# Tuning a nanobody against a bacterial winged helix-turn-helix protein

The starting design was a nanobody modelled with all three CDR loops against a mostly helical face of its target, a bacterial winged helix-turn-helix domain-containing protein. Nobody measured binding here; every structure and outcome is a computed prediction.

Target: MSIPKHDQIRVPALSLLADRGQLKLREFEQPLAKYFGLSDSEVQEEYDSGNGKIFYDRISWALSYMNMAGLLNKPKWGVYEINELGKERLKAPEVLNQFIAAQFTEQQVTWFNKPDSPVKRK

Starting nanobody: EVQLVESGGGLVQPGGSLRLSCAASGYDLSLYRRGWYRQAPGKGREFVAAIRVFGSTNYADSVKGRFTISRDNSKNTVYLQMNSLRAEDTAVYYCAAARSAYSEFRYWGQGTQVTVSS

The predicted pose of the binder on its target:
């Protein structure tokens, strides 16, 4: 019932790339919404601040973290694909978030998890 | 833990149809790659079909155009629709699952017999 956080989106998003190859950011929304069982209203839900759609933004952050961790290529502007390291990491999806976290310093992690961002919540 | 159970096998005439089901229990397999293999008497296990997490498929050449794999994640189940069956399709059919798109198939069912005979 709740909109997934970006670290819950990573494995499904990477799996979607494995299935379909290259995707633009907007092409992730509907397949992932279906996967998570989100209603149309949940997909369209915006932050109270008016800073855009929550689910779309969290997809963007999931892709950003995976790209920064070296799991994706961007063959064209706005287009993502899984690279060889991403394929290797997807062989053990249960530890993907642990792998990603290990690629960043404590300072980098704090920077990505800004206090006013709903992208990472415990 | 993870258990895969095939059903829907049986005896059918050439040209007939069967629909196999493979229900999974013990864990949600919605992010698993699912597939079907078969083994005829005295032969090795051969690939039949696979379906990836978001629905793309691939088939052995011998069944392409006749067999259709599909999945229903809400039932944790994968299906094999087999049309235009031939005597050479006679085999034990096994469903299989892999942890991800790039993992090998590590979970296997017990098999269901399909016999195509007049």
């Amino acid at each position: 019932m709740s909109i997934p956080k970006h670290d819950q989106i990573r494995v499904p998003a990477l799996s979607l790339l494995a299935d379909r190859g290259q995707l633009k950011l907007r092409e992730f929304e509907q397949p992932l919404a279906k996967y998570f069982g989100l209603s149309d209203s949940e997909v369209q839900e915006e932050y109270d601040s008016g800073n855009g759609k929550i689910f779309y933004d969290r997809i963007s952050w999931a892709l950003s973290y995976m790209n920064m961790a070296g799991l994706l290529n961007k063959p064209k502007w706005g287009v993502y694909e899984i690279n060889e390291l991403g394929k290797e990491r997807l062989k053990a999806p249960e530890v993907l978030n642990q792998f990603i976290a290990a690629q960043f310093t404590e300072q980098q992690v704090t920077w990505f998890n800004k206090p006013d961002s709903p992208v990472k919540r415990k | 833990e993870v258990q895969l159970v095939e059903s829907g096998g049986g005896l059918v005439q050439p040209g007939g149809s069967l629909r196999l089901s493979c229900a999974a229990s013990g864990y949600d397999l919605s992010l698993y790659r699912r597939g079907w293999y078969r083994q005829a008497p005295g032969k090795g296990r051969e690939f039949v079909a696979a379906i990836r997490v978001f629905g793309s498929t691939n088939y052995a050449d011998s069944v392409k155009g006749r067999f259709t794999i599909s999945r229903d994640n809400s039932k944790n189940t994968v299906y094999l629709q087999m049309n235009s069956l031939r005597a050479e399709d006679t085999a034990v059919y096994y469903c299989a699952a892999a942890r991800s798109a790039y993992s090998e198939f590590r979970y296997w069912g017990q098999g269901t017999q399909v016999t195509v005979s007049s």

Numbering is sequential along each chain, with no antibody scheme. CDR1 rested on the target's Pro12 and Tyr35, CDR2 hydrogen-bonded to its Asp19, and CDR3 lay along its stretch from Lys87 to Glu94. All swaps were in the binder, each mutant built on the best design so far.

## Glycine in place of Arg52, glutamate in place of Arg99

Arg52 leaned on target Asp19, and Arg99 formed a salt bridge with target Glu94. The binder bearing both swaps was predicted to engage the target more tightly, and both were kept. Gly52 hardly reached Asp19, while Glu99 lay against target Pro93. Binder Val53 gained a backbone hydrogen bond to Asp19, so CDR2 may have settled better, outweighing the lost salt bridge.

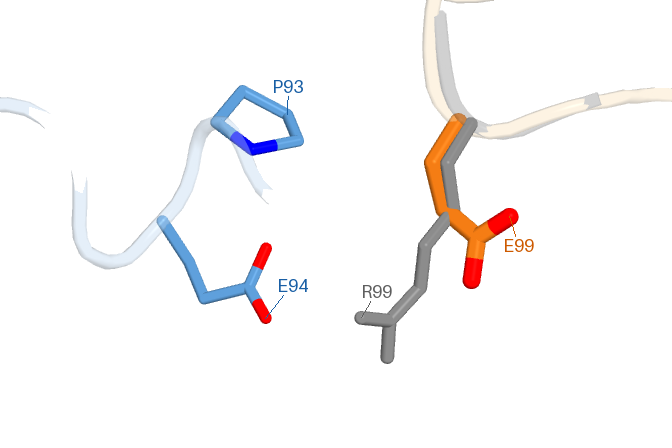
Glutamate in place of Arg99 near target Pro93 and Glu94, with the old side chain gray, the new orange and target residues blue. Each close-up shows one of several predicted models, with close polar atoms joined by dashes; only those that persist from model to model count as bonds in the text.

## Alanine in place of Gly52, threonine in place of Ser100

Gly52 only grazed target Asp19; Ser100 touched target Leu90 and Pro93 and hydrogen-bonded to Leu90's backbone. With these swaps, predicted affinity fell sharply. No reliable pose emerged. Either added methyl group could have crowded the interface.

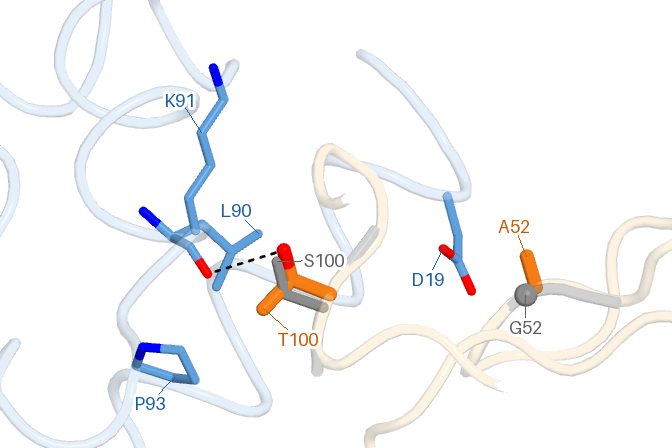
Thr100 and Ala52 with target Asp19, Leu90 and Pro93.

## Isoleucine in place of Ser100

This mutant changed only the serine bonded to target Leu90's backbone. The isoleucine form was predicted to grip far less tightly. Its placement was uncertain. Isoleucine is branched and has no hydroxyl, which suggests this spot suits something small and polar.

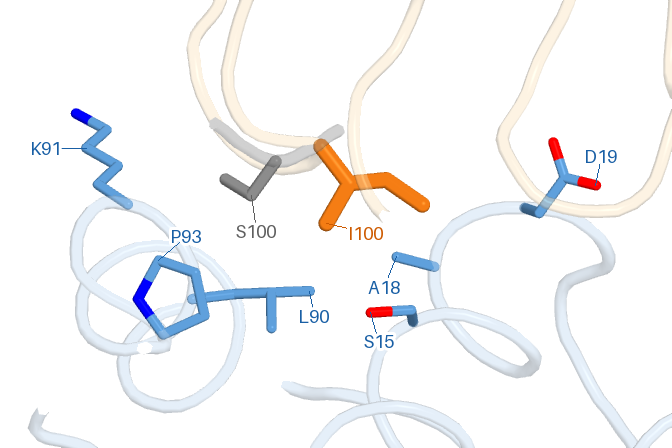
Ile100 with target Leu90, Lys91 and Pro93.

## Leucine in place of both Phe54 and Tyr102

Phe54 nestled among target residues including Leu16, Pro31 and Tyr35; Tyr102 lay against target Ala18, Lys87, Leu90 and Lys91. Relative to the best design so far, predicted binding deteriorated badly. There was no dependable pose. Leucine is hydrophobic too, but probably could not replace a broad, flat ring at one or both sites.

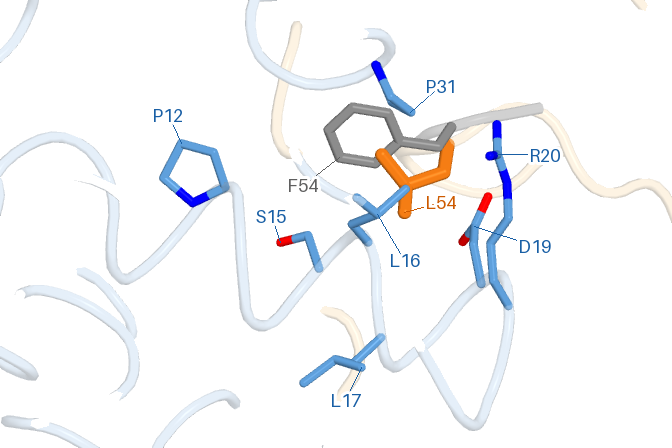
Leu54, overlaid on the earlier pose, with target Leu16, Asp19 and Pro31.

## Lysine in place of Val53, isoleucine in place of Glu99

Val53 touched target Ser15 and bonded through its backbone to target Asp19; Glu99 rested on target Pro93. With this pair, the modelled complex seemed much more loosely bound. The binder found no convincing position. Lysine may have been too long, though the isoleucine could also be responsible.

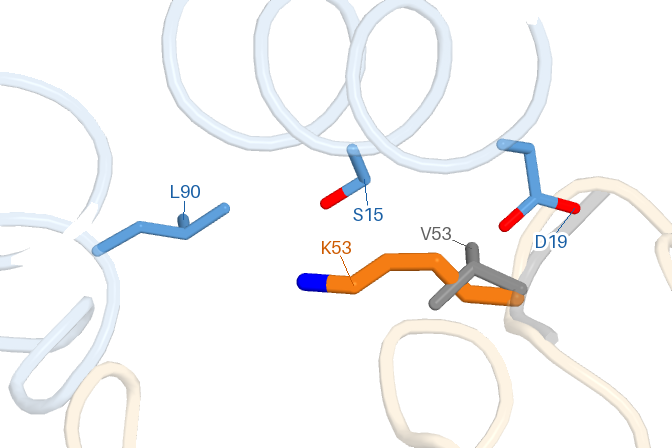
Lys53, overlaid on the earlier pose, with target Ser15 and Asp19.

## Glycine in place of Ser30, phenylalanine in place of Leu31

Ser30 brushed target Tyr35, and Leu31 sat against target Val11, Pro12 and Tyr35. Here's what the swaps did: they lowered predicted affinity steeply. The pose was too uncertain to read. Perhaps the ring was too large, or glycine loosened CDR1.

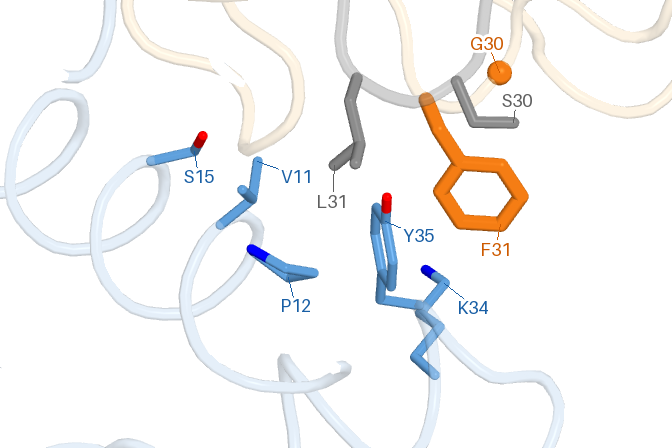
Phe31 and Gly30 with target Val11, Pro12 and Tyr35.

## Alanine in place of Val53

Valine's side chain touched target Ser15 while its backbone held target Asp19. The binder bearing alanine was predicted to engage more tightly and became the best design so far. The backbone bond survived, and the Ser15 contact went, along with some packing by binder Ser56 and Ser100. The contacts don't explain the gain; less bulk may have eased the loop's fit.

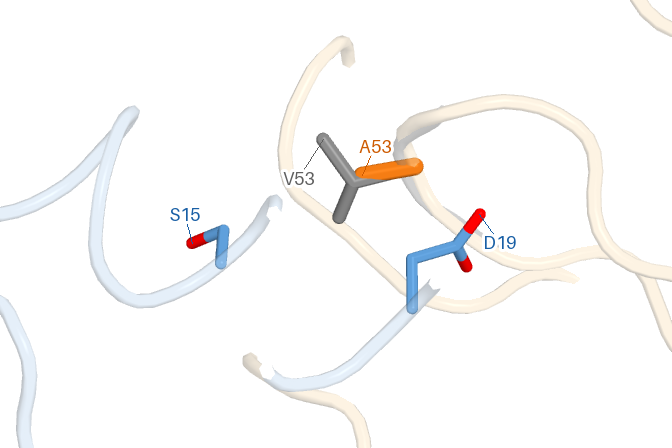
Ala53 with target Ser15 and Asp19.

## Alanine in place of Gly52, glycine in place of Ser100

Gly52 skimmed target Asp19, and Ser100 packed and hydrogen-bonded against target Leu90. With these swaps, computed affinity dropped a long way. Ala52 now pressed on Asp19, while Gly100 lost the bond and scarcely met Leu90. Losing the hydroxyl plausibly hurt, but alanine's share is unknown.

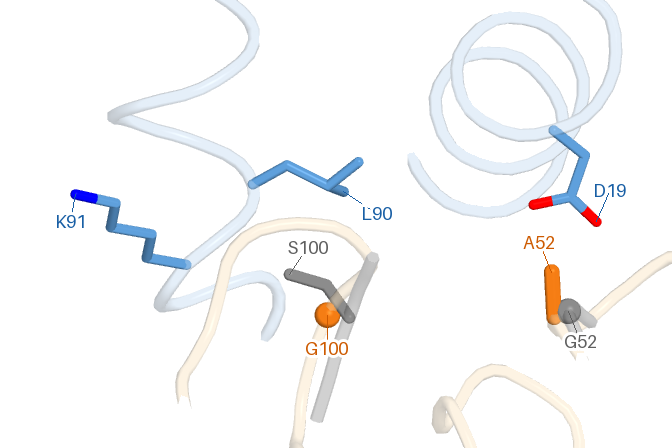
Gly100 and Ala52 with target Asp19, Leu90 and Lys91.

## Arginine in place of Gly52, isoleucine in place of Ala101

Gly52 and Ala101 made only glancing contact with target Asp19 and Ala18, respectively. This form was predicted to grip less tightly. Both larger side chains packed against those residues, but binder Ser56 lost its backbone bond to Asp19. The extra bulk may have nudged CDR2 out of position.

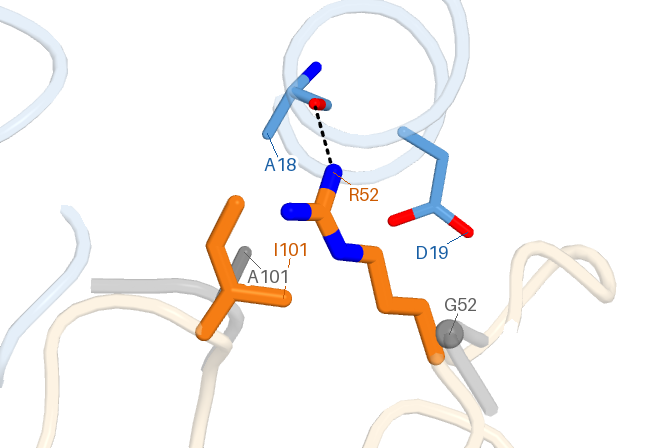
Arg52 and Ile101 with target Ala18 and Asp19.

## Lysine in place of Ser56, leucine in place of Tyr102

Ser56 bonded to target Asp19 through backbone and side chain; Tyr102 reached target Ala18, Ile82, Lys87, Leu90 and Lys91. Predicted binding deteriorated severely against the best design so far. No trustworthy pose came out. Leu102 had appeared in an earlier weak mutant, making it the likelier suspect.

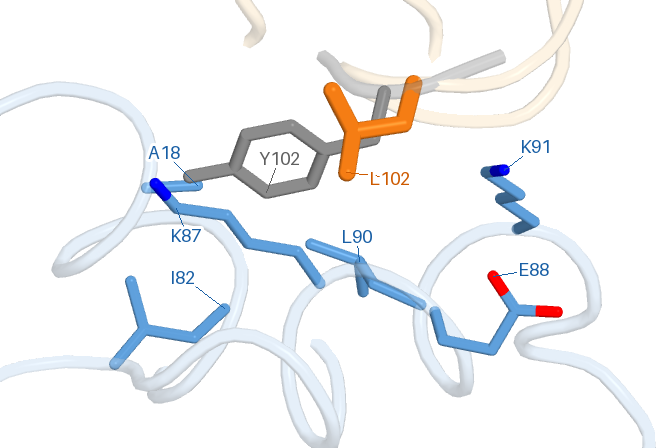
Leu102 with target Ile82, Lys87, Leu90 and Lys91.

## Leucine in place of Gly55

Gly55 gave target Asp19 a backbone hydrogen bond. With leucine, the modelled complex seemed about as tightly bound, and the swap was not kept. The bond persisted and leucine added no contact of its own, so the side chain probably pointed away from the target.

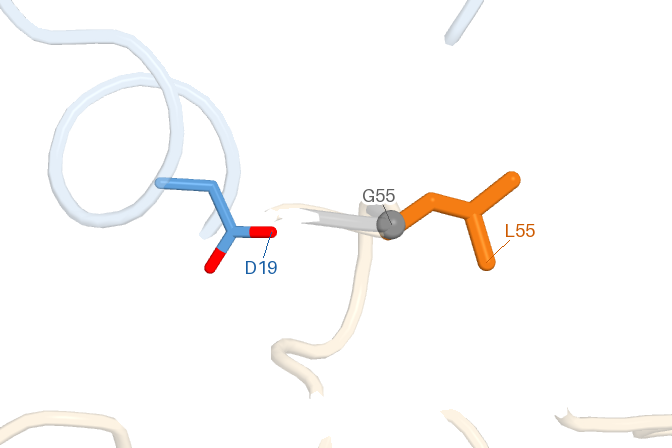
Leu55 with target Asp19.

## Arginine in place of Ser56, tyrosine in place of Ser100

These serines hydrogen-bonded to target Asp19 and Leu90, respectively. Swapping both lowered predicted affinity drastically. The binder could not be placed with confidence. Given the isoleucine result at 100, tyrosine there may well have been too bulky.

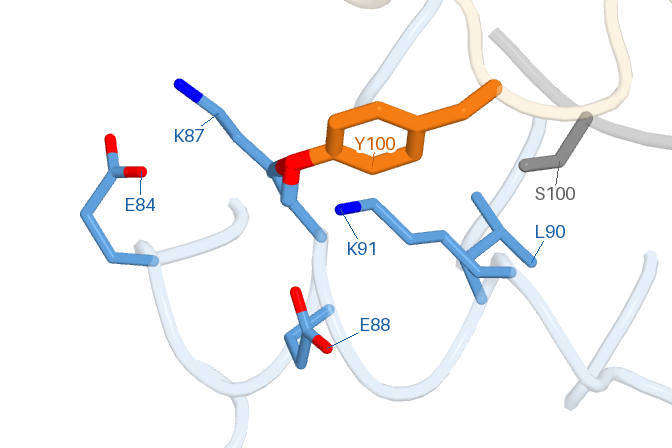
Tyr100 with target Lys87, Leu90 and Lys91.

## Aspartate in place of Ser56, proline in place of Tyr102

Ser56 held target Asp19, and Tyr102 covered the patch around target Leu90. The binder bearing these swaps was predicted to engage far less tightly. The pose shifted: Pro102 made no lasting contact, Asp56 just grazed target Arg20, and binder residues 54 to 56 lost their bonds to Asp19. Charge repulsion and the missing ring probably both contributed.

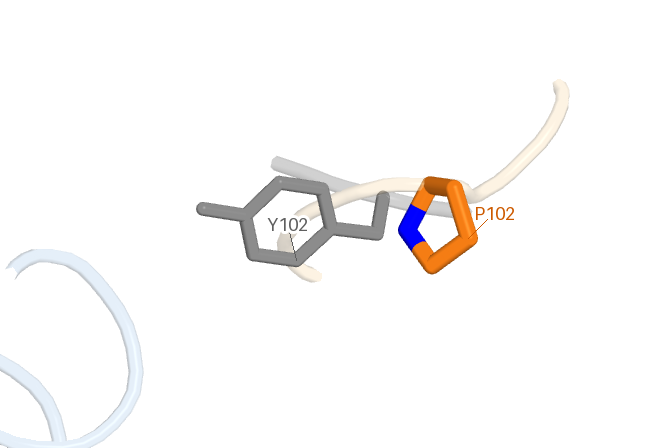
Proline in place of Tyr102, with the old binder overlaid on the new pose and no target residue near enough to draw.

## Aspartate in place of Gly55, asparagine in place of Ser103

Gly55's backbone bonded to target Asp19, and Ser103 bonded to target Lys91's backbone. With these swaps, predicted affinity rose, and both were carried forward. The bonds remained, and Asn103 also packed against Lys91. That added contact may explain the gain, although neither swap was tested alone.

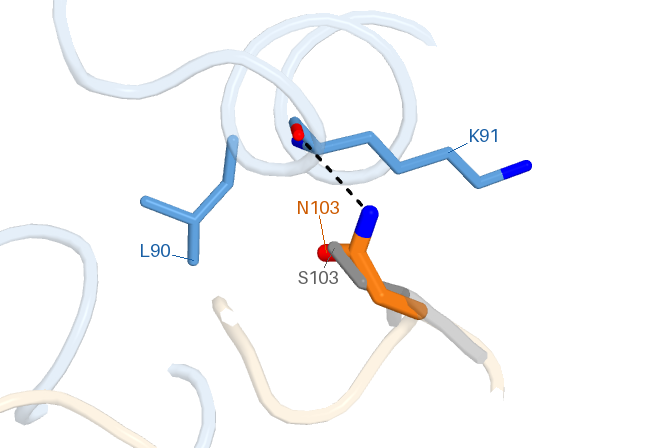
Asn103 with target Leu90 and Lys91.

## Glycine in place of Asp55, arginine in place of Ser56

Both old residues bonded to target Asp19 through their backbones, and Ser56 also used its hydroxyl. This form was predicted to grip about as tightly, so the best design so far stood. The backbone bonds stayed, and Arg56 lay against Asp19. The hydroxyl thus looked replaceable, pointing to Tyr100 as the trouble in the earlier Arg56 mutant.

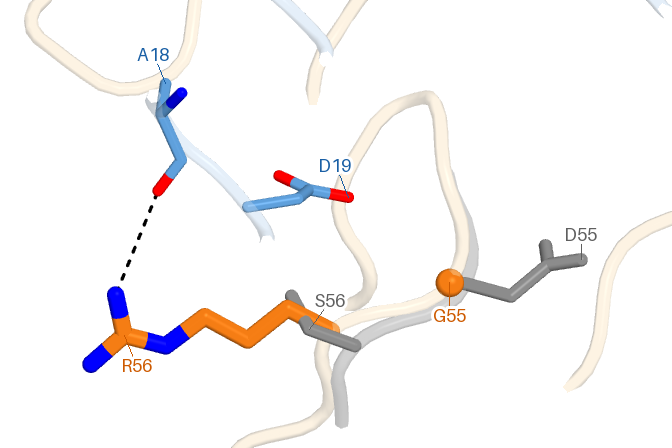
Arg56 and Gly55 with target Ala18 and Asp19.

## Phenylalanine in place of Ala101, tyrosine in place of Asn103

Ala101 brushed target Ala18, and Asn103 held target Lys91. Relative to the best design so far, computed binding deteriorated greatly. Phe101 took over the Ala18 contact from binder Tyr102, Tyr103 found no stable partner, and binder Ala53 lost its bond to target Asp19. The rings apparently disturbed both loops.

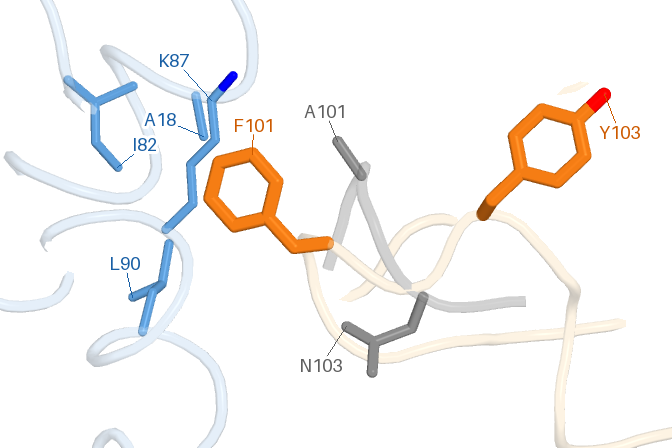
Tyr103 and Phe101 with target Ala18, Lys87 and Leu90, the old binder overlaid on the new pose.

## Glycine in place of Phe54, leucine in place of Ala101

Phe54 packed against target Ser15, Leu16, Asp19, Pro31 and Tyr35, with backbone bonds to Asp19 and Arg20; Ala101 hardly met target Ala18. With both swaps, the predicted complex seemed far looser. No credible pose remained. Removing the ring presumably emptied a hydrophobic hollow, and leucine may have added crowding.

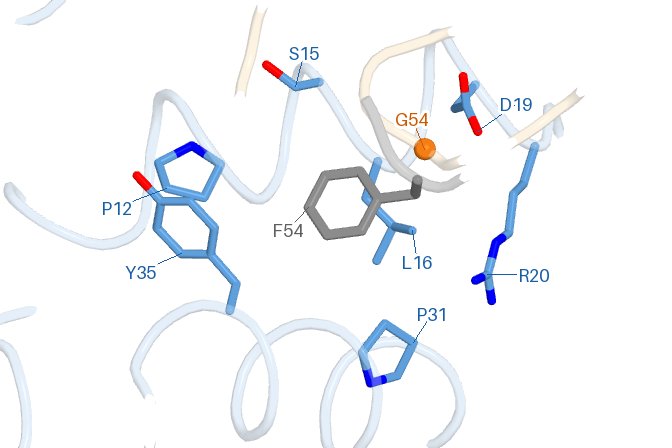
Gly54, overlaid on the earlier pose, with target Leu16, Pro31 and Tyr35.

## Histidine in place of Ala53, tryptophan in place of Tyr102

Ala53 bonded through its backbone to target Asp19, and Tyr102 spanned target Ala18, Ile82 and Leu90 and the nearby lysines. Together the swaps cut predicted affinity heavily. The pose was unreliable. Either larger ring might have exceeded the available room.

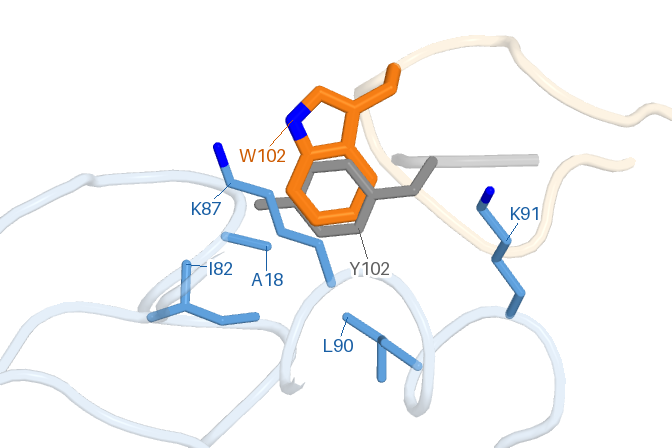
Trp102 with target Ala18, Ile82, Lys87, Leu90 and Lys91.

## Proline in place of Ala53, leucine in place of Tyr102

Ala53 supplied a backbone bond to target Asp19, while Tyr102 occupied the patch beside target Ile82. The binder bearing this pair was predicted to engage much less tightly. Pro53 touched Asp19 but had no backbone NH to donate. Leu102 kept target Lys87 and Lys91 while losing Ala18, Ile82 and Leu90. Both losses probably mattered.

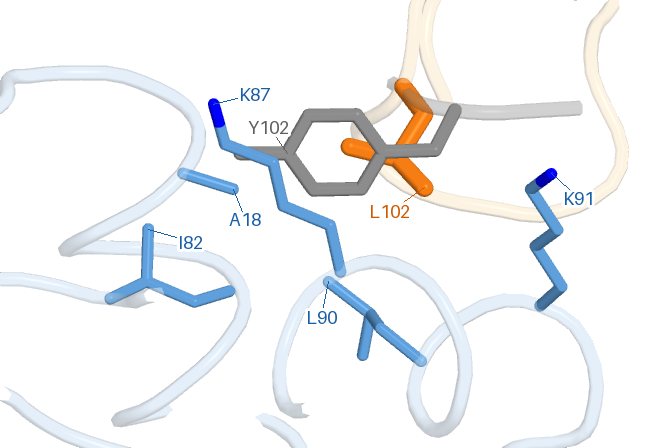
Leu102 with target Ala18, Ile82, Lys87, Leu90 and Lys91.

## The resulting design and the target's preferences

The overall best carried Gly52, Ala53, Asp55, Glu99 and Asn103. It had a confidently modelled interface and was predicted to bind far better than the start.

Final nanobody: EVQLVESGGGLVQPGGSLRLSCAASGYDLSLYRRGWYRQAPGKGREFVAAIGAFDSTNYADSVKGRFTISRDNSKNTVYLQMNSLRAEDTAVYYCAAAESAYNEFRYWGQGTQVTVSS

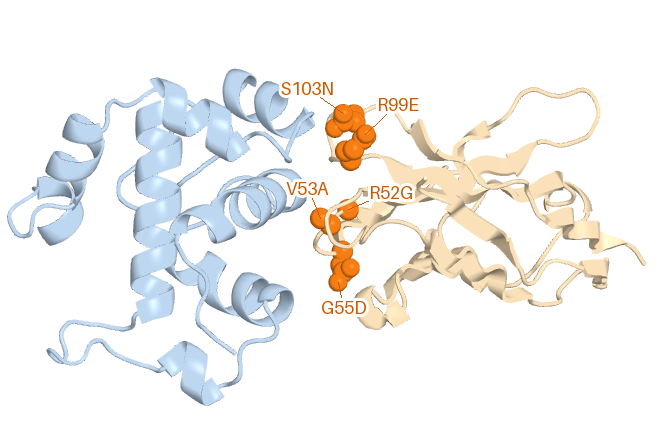
The whole final complex, target pale blue and binder pale orange, with changed side chains as orange spheres.

The predictions favor a CDR2 whose backbone at 53 to 56 hydrogen-bonds to target Asp19, with glycine at 52 and alanine at 53. Position 55 accepted glycine, leucine or aspartate, and 56 took serine or arginine. They also favor keeping binder Phe54 against target Leu16, Pro31 and Tyr35, Tyr102 against target Ala18, Ile82 and Lys87 to Lys91, and Leu31 against target Pro12 and Tyr35, although these positions were only changed in double mutants.

In CDR3, the preferred residues were serine at 100 beside target Leu90, alanine at 101, and a compact polar residue such as asparagine at 103 for target Lys91. The predictions argue against bulk at 52, 53, 100, 101 or 103, proline at 53, aspartate at 56, and giving up either aromatic anchor.